## The target

What is being bound? The target is a DUF3892 domain-containing protein from bacteria, and the sequence shown may be one domain of it. The binder is a nanobody, a single antibody domain that grips mainly through three loops, CDR1, CDR2 and CDR3. Both chains are numbered sequentially from their first residue.

Target sequence: MADVQVTCINKRDRNSTHEGITHLGNPNSANGGWKWTRAQVIASIEAKDNTFYTMVNGNRGNIGVVDGPNGKYVRTYADGKWNDNLLALPECS

Starting binder, the first parent sequence: QVQLVESGGGLVQAGGSLRLSCAASGFTRPPALRYWYRQAPGKEREWVAAIILTDGSAEYADSVKGRFTISRDNAKNTVYLQMNSLKPEDTAVYYCYVMRGRHYWGQGTQVTVSA

In silico complex, binder last:
Amino acid sequence: MADVQVTCINKRDRNSTHEGITHLGNPNSANGGWKWTRAQVIASIEAKDNTFYTMVNGNRGNIGVVDGPNGKYVRTYADGKWNDNLLALPECS
Amino acid sequence: QVQLVESGGGLVQAGGSLRLSCAASGFTRPPALRYWYRQAPGKEREWVAAIILTDGSAEYADSVKGRFTISRDNAKNTVYLQMNSLKPEDTAVYYCYVMRGRHYWGQGTQVTVSA
């Protein structure tokens, strides 16, 4: 299982919460930029192919899967607590 | 050393069929998610299909649903793309792809569908 940095997201609209995140990506990844749908990231986590993380203001956030009432979505957590670091990322192109 | 090797491309008339293969090697624990992408001249690379090796579940881009089938042979660490009812619009280089910390792409195999 390998660790992948996420540096950008897309949302349904500017004010969406985590449930509205549609894409995650990293345009500056060392071996090529990428943008995946939320479903692709969730599938990768659940298959144990990769782990995903953010770095916001020097703080690492781990990306986990939340099984919500309207379906699965992703959110960052650190120190055993969910947080909003994913929402702080800029929009993917 | 990690390698993904596509094969099975070629020239076919519209309405015809081709079967592509992607053999993977060099992973200590091969990734479970396997992808096919394609790239037509002058266009961006686009996702075509995906399969999860552990249960065989598959997903397809809308443009290929009902015509393409992705499958696996776990003993050979190989995935296949059966392409039926081919159209000129399917002309592209087809790549297999995995993500394990970084992108791994095969060399690609050319598919050309003539009218």

## The site

Where does the binder sit? On the target, the site combines strand residues D3, V4, W34, W36 and F52, helix residues Q40, A43, S44 and A47, and loop residues A2, N31, G32, G33, K48, D49 and N50. It offers two large aromatic rings, a small nonpolar helix patch, an acidic side chain at D49 and exposed backbone in the loops.

How does the starting binder meet it? In CDR1, L33 lies against A43 and S44, Y35 lies against W36, and the backbones of A32 and L33 hydrogen-bond to D49. In CDR3, Y97 and M99 cover the tryptophans, R100 pairs with D49, and G101, R102 and H103 follow the loops at N50, N31 and G32.

How are the effects known? Models generated the interfaces and a score predicted the binding effects from them; nothing here was measured.

## Step 1: Y35→V/R100→Y

Does Y35→V/R100→Y reduce the binder's affinity for the target?

Prediction: Yes, affinity seems to decrease, and by a large margin. The parent sequence stays. In the parent, CDR1's Y35 rests on target W36, while CDR3's R100 forms a salt bridge with D49 and touches M1 and A2. The variant has no reliable modelled placement, so its new contacts can't be read. A likely reason is that tyrosine at 100 carries no positive charge to answer D49, though the two substitutions can't be separated.

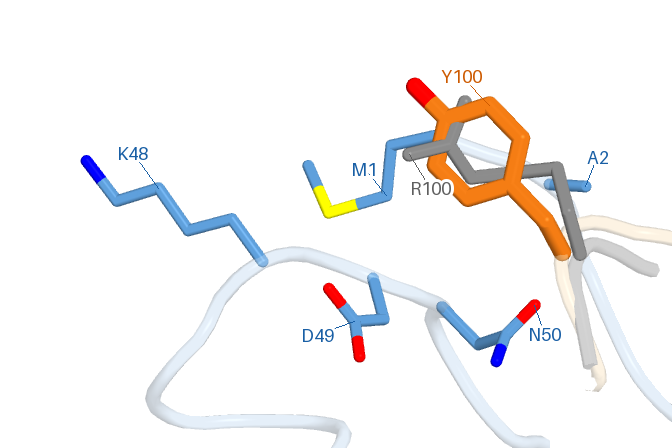
Close-up of R100→Y, with the old side chain gray, the new one orange and target residues M1, A2, K48, D49 and N50 blue. The close-ups each come from a single predicted structure, whose polar contacts are dashed; a bond that most other predictions lack is treated as absent in the text.

## Step 2: L33→F/R100→E

Is L33→F/R100→E an upgrade?

Prediction: No, a large downgrade, so the parent sequence is kept. L33 in CDR1 lies against A43 and S44 of the target helix, and R100 is paired with D49. Again the model finds no dependable pose for the variant. Glutamate is negative, as D49 is, so repulsion would plausibly replace attraction. Phenylalanine's larger ring may matter too, and this pair doesn't tell the effects apart.

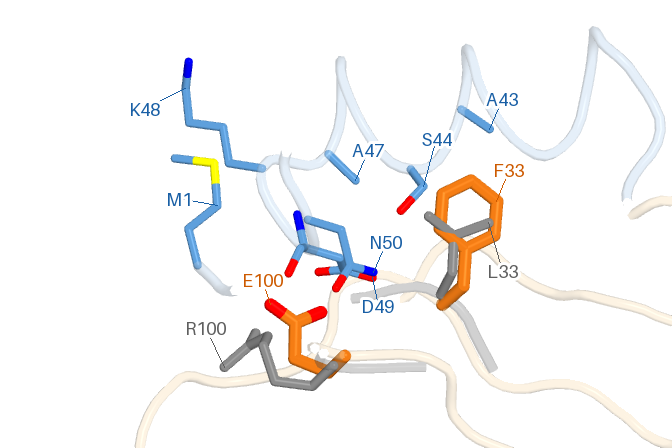
Close-up of L33→F/R100→E, the variant laid onto the earlier design's pose, with target residues M1, A43, S44, A47, K48, D49 and N50.

## Step 3: Y97→W/G101→M

Will Y97→W/G101→M let the binder engage the target more strongly?

Prediction: No, far less strongly, and the parent sequence carries on. Both positions are in CDR3. Y97 covers target W36, and G101 makes a backbone hydrogen bond to N50. The variant's interface can't be modelled with confidence. Methionine puts a long side chain where glycine has none, which may crowd the loop, but the tryptophan arrived at the same time and could share the blame.

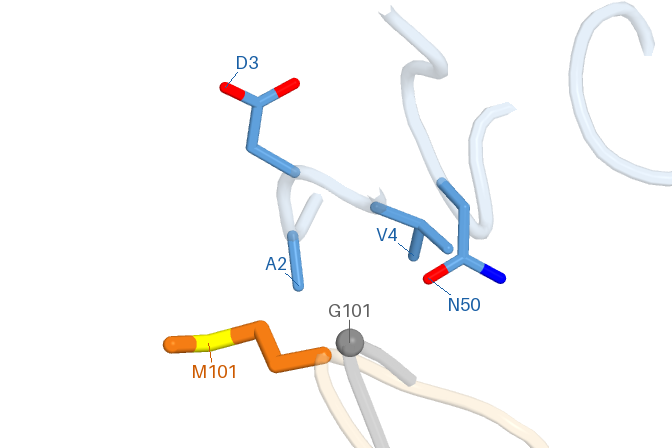
Close-up of G101→M, the variant laid onto the earlier design's pose, with target residues A2, D3, V4 and N50.

## Step 4: Y97→F

Does Y97→F reduce the binder's affinity for the target?

Prediction: Yes, affinity seems to decrease, and plainly so. The parent sequence keeps Y97. Phenylalanine still lies against target W36, and nearby M99 even picks up a contact with V4, so the contacts alone don't explain the drop. The only chemical difference is tyrosine's hydroxyl group. Losing that polar group may be the cost, since this substitution was made alone.

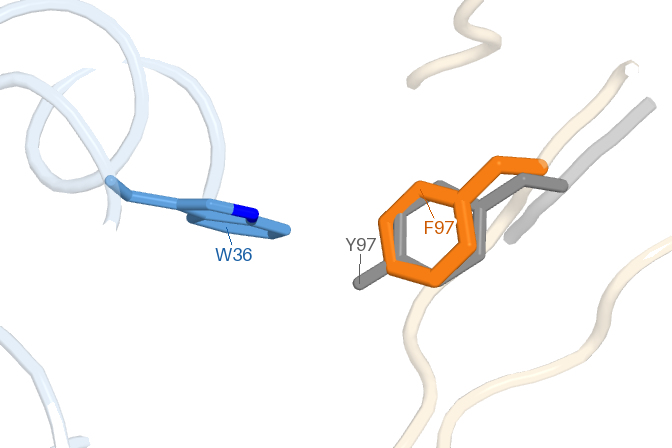
Close-up of Y97→F with target residue W36.

## Step 5: L33→F/H103→Y

Is L33→F/H103→Y an upgrade?

Prediction: No, a large downgrade, and the parent sequence is unchanged. H103, near the end of CDR3, touches N31, G32 and W34. Its backbone hydrogen-bonds to N31, and its side chain to the backbone of G32. L33 covers A43 and S44. The variant yields no trustworthy pose. Both new side chains are bulkier aromatics, so crowding is a fair guess, without saying which one matters more.

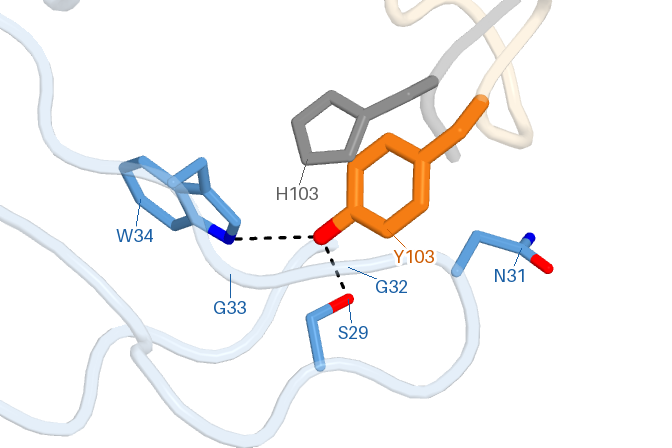
Close-up of H103→Y with target residues S29, N31, G32, G33 and W34.

## Step 6: G101→S

Will G101→S let the binder engage the target more strongly?

Prediction: No, far less strongly, so G101 remains in the parent sequence. This is a small, single substitution in CDR3, at the residue whose backbone hydrogen-bonds to target N50. Even so, the model can't place the variant reliably. Serine is only slightly larger than glycine, which suggests that this spot has little tolerance for a side chain.

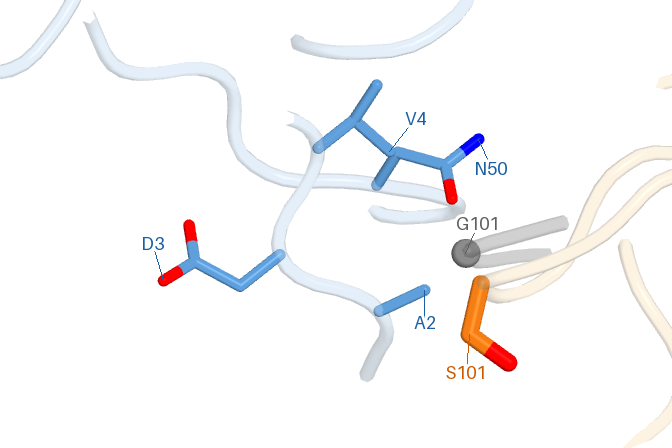
Close-up of G101→S with target residues A2, D3, V4 and N50.

## Step 7: A32→T/Y35→D

Does A32→T/Y35→D reduce the binder's affinity for the target?

Prediction: No, affinity seems steady. With no gain, the parent sequence stays. In CDR1, T32 keeps the backbone hydrogen bond to D49 and adds contact with A47. D35 still touches W36 and now hydrogen-bonds to W36 and Q40. Elsewhere, R29 gains a salt bridge with D49, but L33 loses its backbone bond to D49 and R100 leaves M1. The new polar contacts may simply offset the losses.

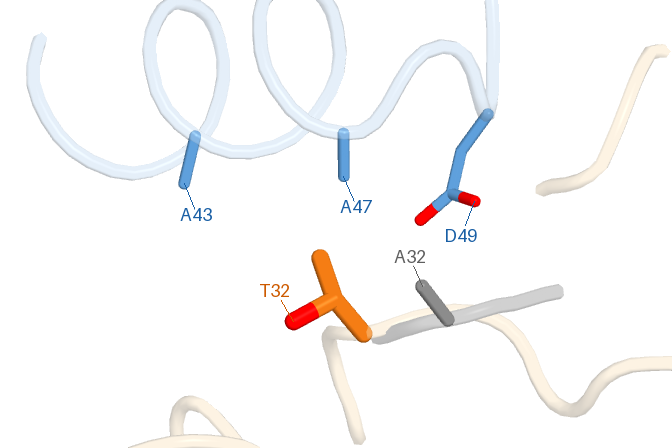
Close-up of A32→T with target residues A43, A47 and D49.

## Step 8: M99→T

Is M99→T an upgrade?

Prediction: No, a large downgrade, and the parent sequence keeps M99. This CDR3 methionine lies against both target tryptophans, W34 and W36, while its backbone hydrogen-bonds to N50. No confident interface emerges for the variant. Threonine is shorter and more polar, so it probably covers the aromatic surface poorly. The substitution was made alone, so the drop belongs to this position.

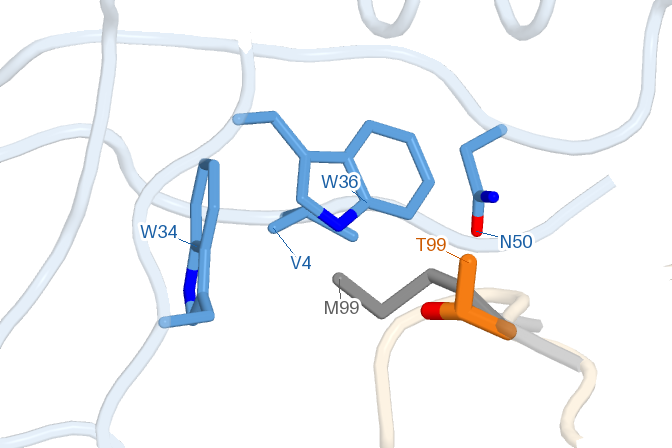
Close-up of M99→T, the variant laid onto the earlier design's pose, with target residues V4, W34, W36 and N50.

## Step 9: G101→F/H103→L

Will G101→F/H103→L let the binder engage the target more strongly?

Prediction: No, less strongly, by a plain margin, so the parent sequence holds. Here the pose can be read. F101 keeps the backbone hydrogen bond to N50 and touches A2. L103 still meets W34 but loses its contacts with N31 and G32, including both hydrogen bonds. Y97 gains a hydrogen bond to W36, which isn't enough to compensate. Leucine's side chain can't hydrogen-bond, a likely part of the cost, though F101 may contribute.

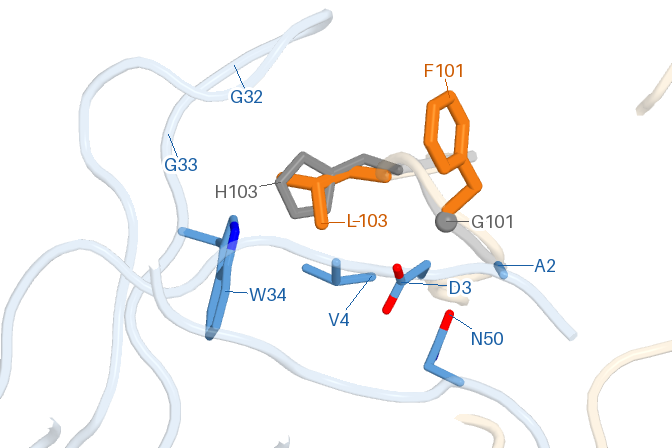
Close-up of G101→F/H103→L with target residues A2, D3, V4, G32, G33, W34 and N50.

## Step 10: Y35→M/R100→M

Does Y35→M/R100→M reduce the binder's affinity for the target?

Prediction: No, affinity seems to increase, by a plain margin. Both substitutions are carried forward in a new parent sequence. M35 covers W36 and also reaches Q40, L33 now touches W36 and Q40, and I52 in CDR2 meets A43. At 100, methionine gives up the salt bridge and keeps only a contact with D49. Better nonpolar cover around W36 may outweigh that loss, but the pair alone doesn't settle it.

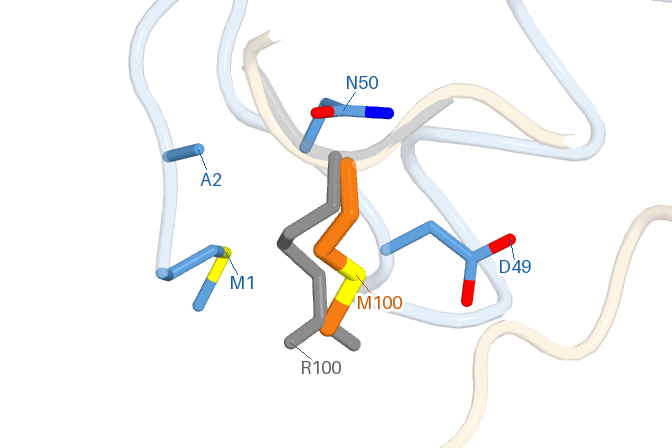
Close-up of R100→M with target residues M1, A2, D49 and N50.

## Step 11: A32→T/G101→E

Is A32→T/G101→E an upgrade?

Prediction: No, a large downgrade, and the parent sequence with M35 and M100 stays. The backbones of A32 and G101 hydrogen-bond to D49 and N50, and the model offers no dependable pose once both residues change. Glutamate adds both bulk and negative charge where glycine had neither, a plausible source of trouble, though T32 came with it.

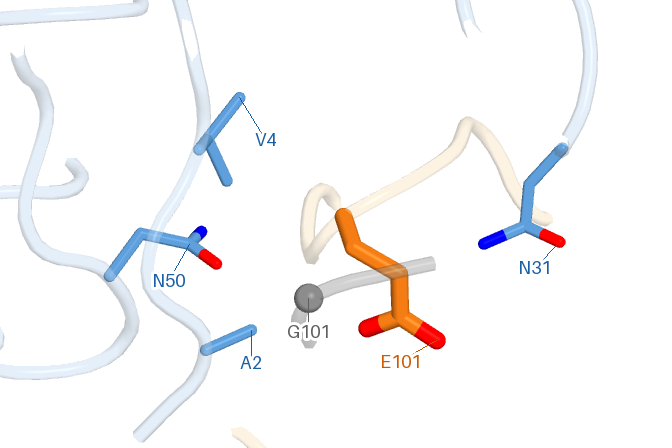
Close-up of G101→E with target residues A2, V4, N31 and N50.

## Step 12: R29→H/Y97→W

Will R29→H/Y97→W let the binder engage the target more strongly?

Prediction: No, about as strongly, so neither substitution is kept. In CDR1, H29 hydrogen-bonds to the backbones of A47 and K48 and to D49, where R29 had bonded to the K48 backbone and lain against K48. W97 still covers W36. Against these, L33 loses its backbone bond to D49, M35 leaves Q40, and H103 loses its bond to the G32 backbone. Gains and losses appear to balance.

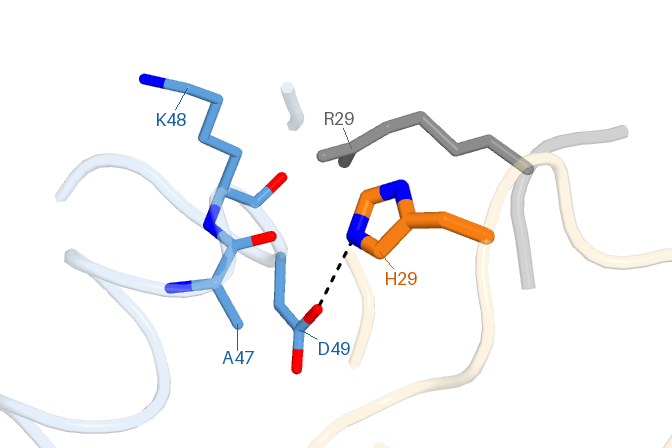
Close-up of R29→H with target residues A47, K48 and D49.

## Step 13: I52→R/R102→L

Does I52→R/R102→L reduce the binder's affinity for the target?

Prediction: No, affinity seems steady, and the parent sequence is unchanged. R52 in CDR2 still touches A43 and adds a salt bridge with E46, a natural match of opposite charges. L102 in CDR3 touches N31 just as R102 did. Meanwhile L33 trades Q40 for S44. The extra salt bridge brings no visible net gain, and the contacts don't say why.

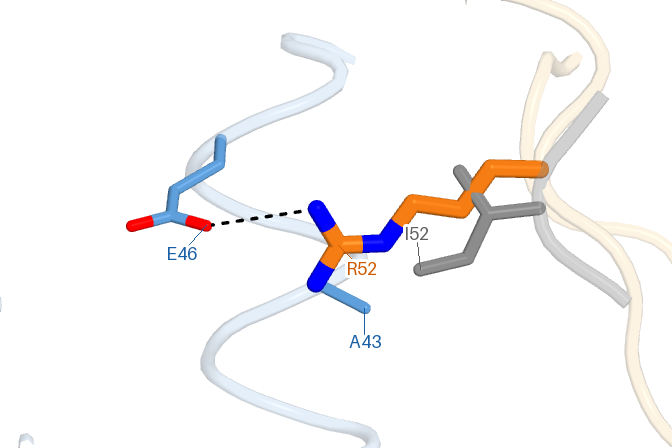
Close-up of I52→R with target residues A43 and E46.

## Step 14: M100→R

Is M100→R an upgrade?

Prediction: Yes, a large upgrade, and R100 returns in the new parent sequence. Where M100 only touched D49, the arginine side chain makes a salt bridge with D49, hydrogen-bonds to its backbone and reaches A2. M99 also gains contact with N50. Pairing positive with negative charge is the likely reason. This parent now differs from the starting binder only by M35, so the steps together also favor M35 over Y35.

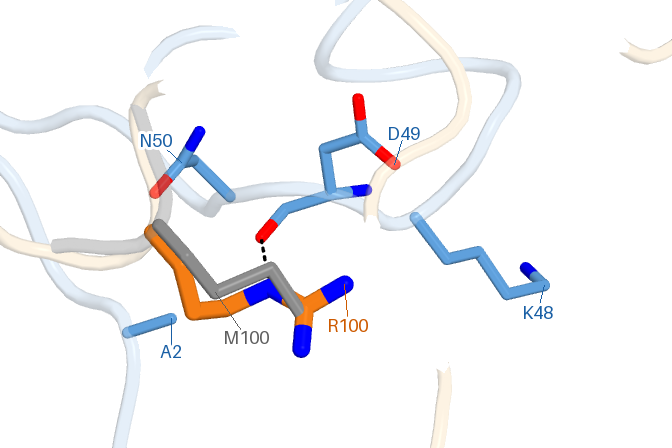
Close-up of M100→R with target residues A2, K48, D49 and N50.

## Step 15: R102→L/H103→Q

Will R102→L/H103→Q let the binder engage the target more strongly?

Prediction: Yes, more strongly, by a plain margin, and both substitutions join the parent sequence. L102 keeps its contact with N31. Q103 keeps the backbone hydrogen bond to N31, the side-chain bond to the G32 backbone and the contact with W34. Y97 gains a hydrogen bond to W36. Glutamine is polar like histidine, which fits the preserved bonding, but the credit can't be divided between the two.

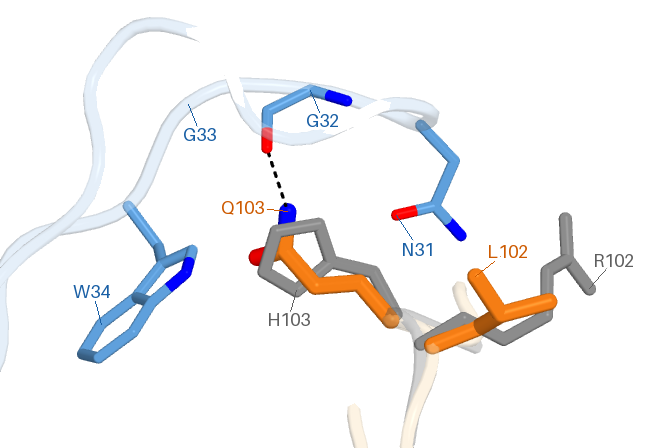
Close-up of R102→L/H103→Q with target residues N31, G32, G33 and W34.

## Step 16: A32→G/L33→I

Does A32→G/L33→I reduce the binder's affinity for the target?

Prediction: Yes, affinity seems to decrease, plainly, so A32 and L33 stay in the parent sequence. Both backbone hydrogen bonds to D49 survive. What changes is the side chain at 33, which leaves W36 and Q40 for A43 and S44. Isoleucine is as nonpolar as leucine but differently shaped, and the lost cover on W36 may matter. G32 could also contribute.

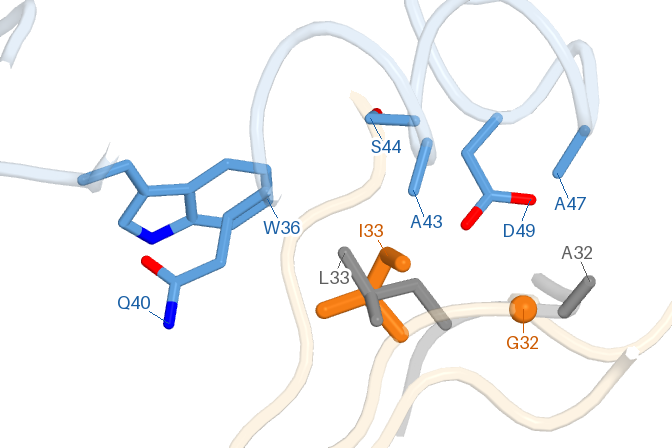
Close-up of A32→G/L33→I with target residues W36, Q40, A43, S44, A47 and D49.

## Step 17: I52→R/E59→Y

Is I52→R/E59→Y an upgrade?

Prediction: No, a plain downgrade, and the parent sequence keeps both CDR2 residues. R52 forms a salt bridge with E46 and touches A47, giving up A43. E59 had only a marginal contact with Q40, and Y59 holds no lasting one. L33 gains A43, while R29 loses its contact with K48. These modest shifts don't clearly explain the drop, and either substitution could be behind it.

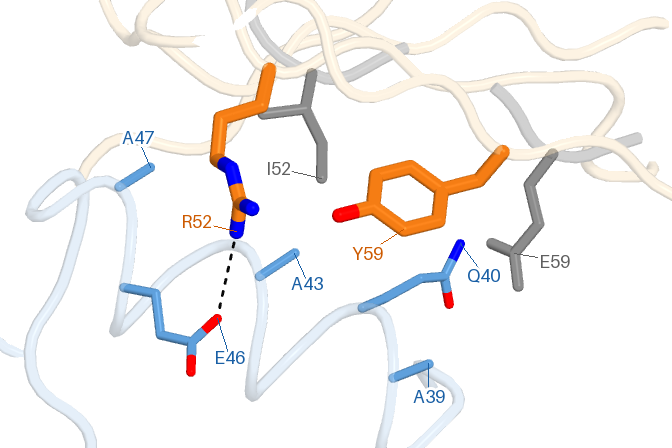
Close-up of I52→R/E59→Y with target residues A39, Q40, A43, E46 and A47.

## Step 18: A32→R/R100→Y

Will A32→R/R100→Y let the binder engage the target more strongly?

Prediction: No, about as strongly, so the parent sequence stands. R32 keeps the backbone hydrogen bond to D49, and its side chain adds contact with A47 and a hydrogen bond to that residue's backbone. Y100 touches M1, A2 and D49 but loses the salt bridge. The new contacts at 32 may make up for the missing charge pair.

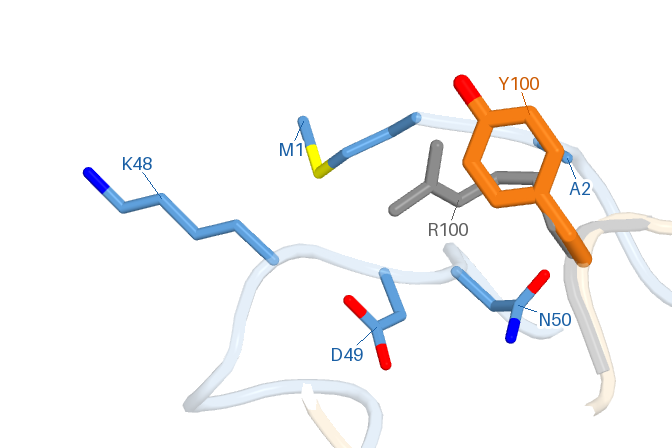
Close-up of R100→Y with target residues M1, A2, K48, D49 and N50.

## The final design

Which sequence comes out best? It is the parent from step 15, which carries Y35→M, R102→L and H103→Q relative to the start. It is predicted to bind far better than the starting binder, with a confident modelled interface.

Final binder: QVQLVESGGGLVQAGGSLRLSCAASGFTRPPALRMWYRQAPGKEREWVAAIILTDGSAEYADSVKGRFTISRDNAKNTVYLQMNSLKPEDTAVYYCYVMRGLQYWGQGTQVTVSA

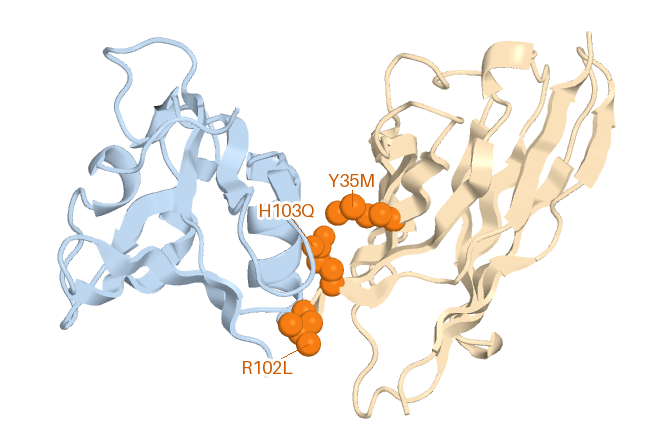
The whole final complex, with the target pale blue, the binder pale orange and the side chains that differ from the start shown as orange spheres.

## What this target wants from a binder

Which positions carry the interface? The predictions favor a nonpolar CDR1 and CDR3 surface over target W34 and W36, anchored by one positive charge at D49.

At 99, they favor methionine, which covers both tryptophans; threonine alone costs a lot. At 97, tyrosine beats phenylalanine, while tryptophan is unresolved because it was only tried in pairs. At 35, methionine is favored over tyrosine. At 33, leucine is the safest choice, since every pair that replaced it fell, though none isolates it.

At 100, arginine suits D49 and clearly beats methionine. Tyrosine held level only alongside A32→R, and glutamate appeared only in a pair that fell sharply. At 101, glycine is favored: serine alone is costly, and every pair with a larger side chain there also fell.

At 103, a polar side chain that can bond to the G32 backbone looks useful. Glutamine came with a gain, shared with L102, whereas the pairs with leucine or tyrosine fell. At 32, the backbone bond to D49 persists in every pose that can be read, so the side chain seems less decisive.

What should be avoided? Steer clear of bulk at 101, negative charge facing D49, and short polar side chains over the tryptophans. An added salt bridge isn't an assured gain either: arginine at 52 reached E46 twice without a predicted improvement.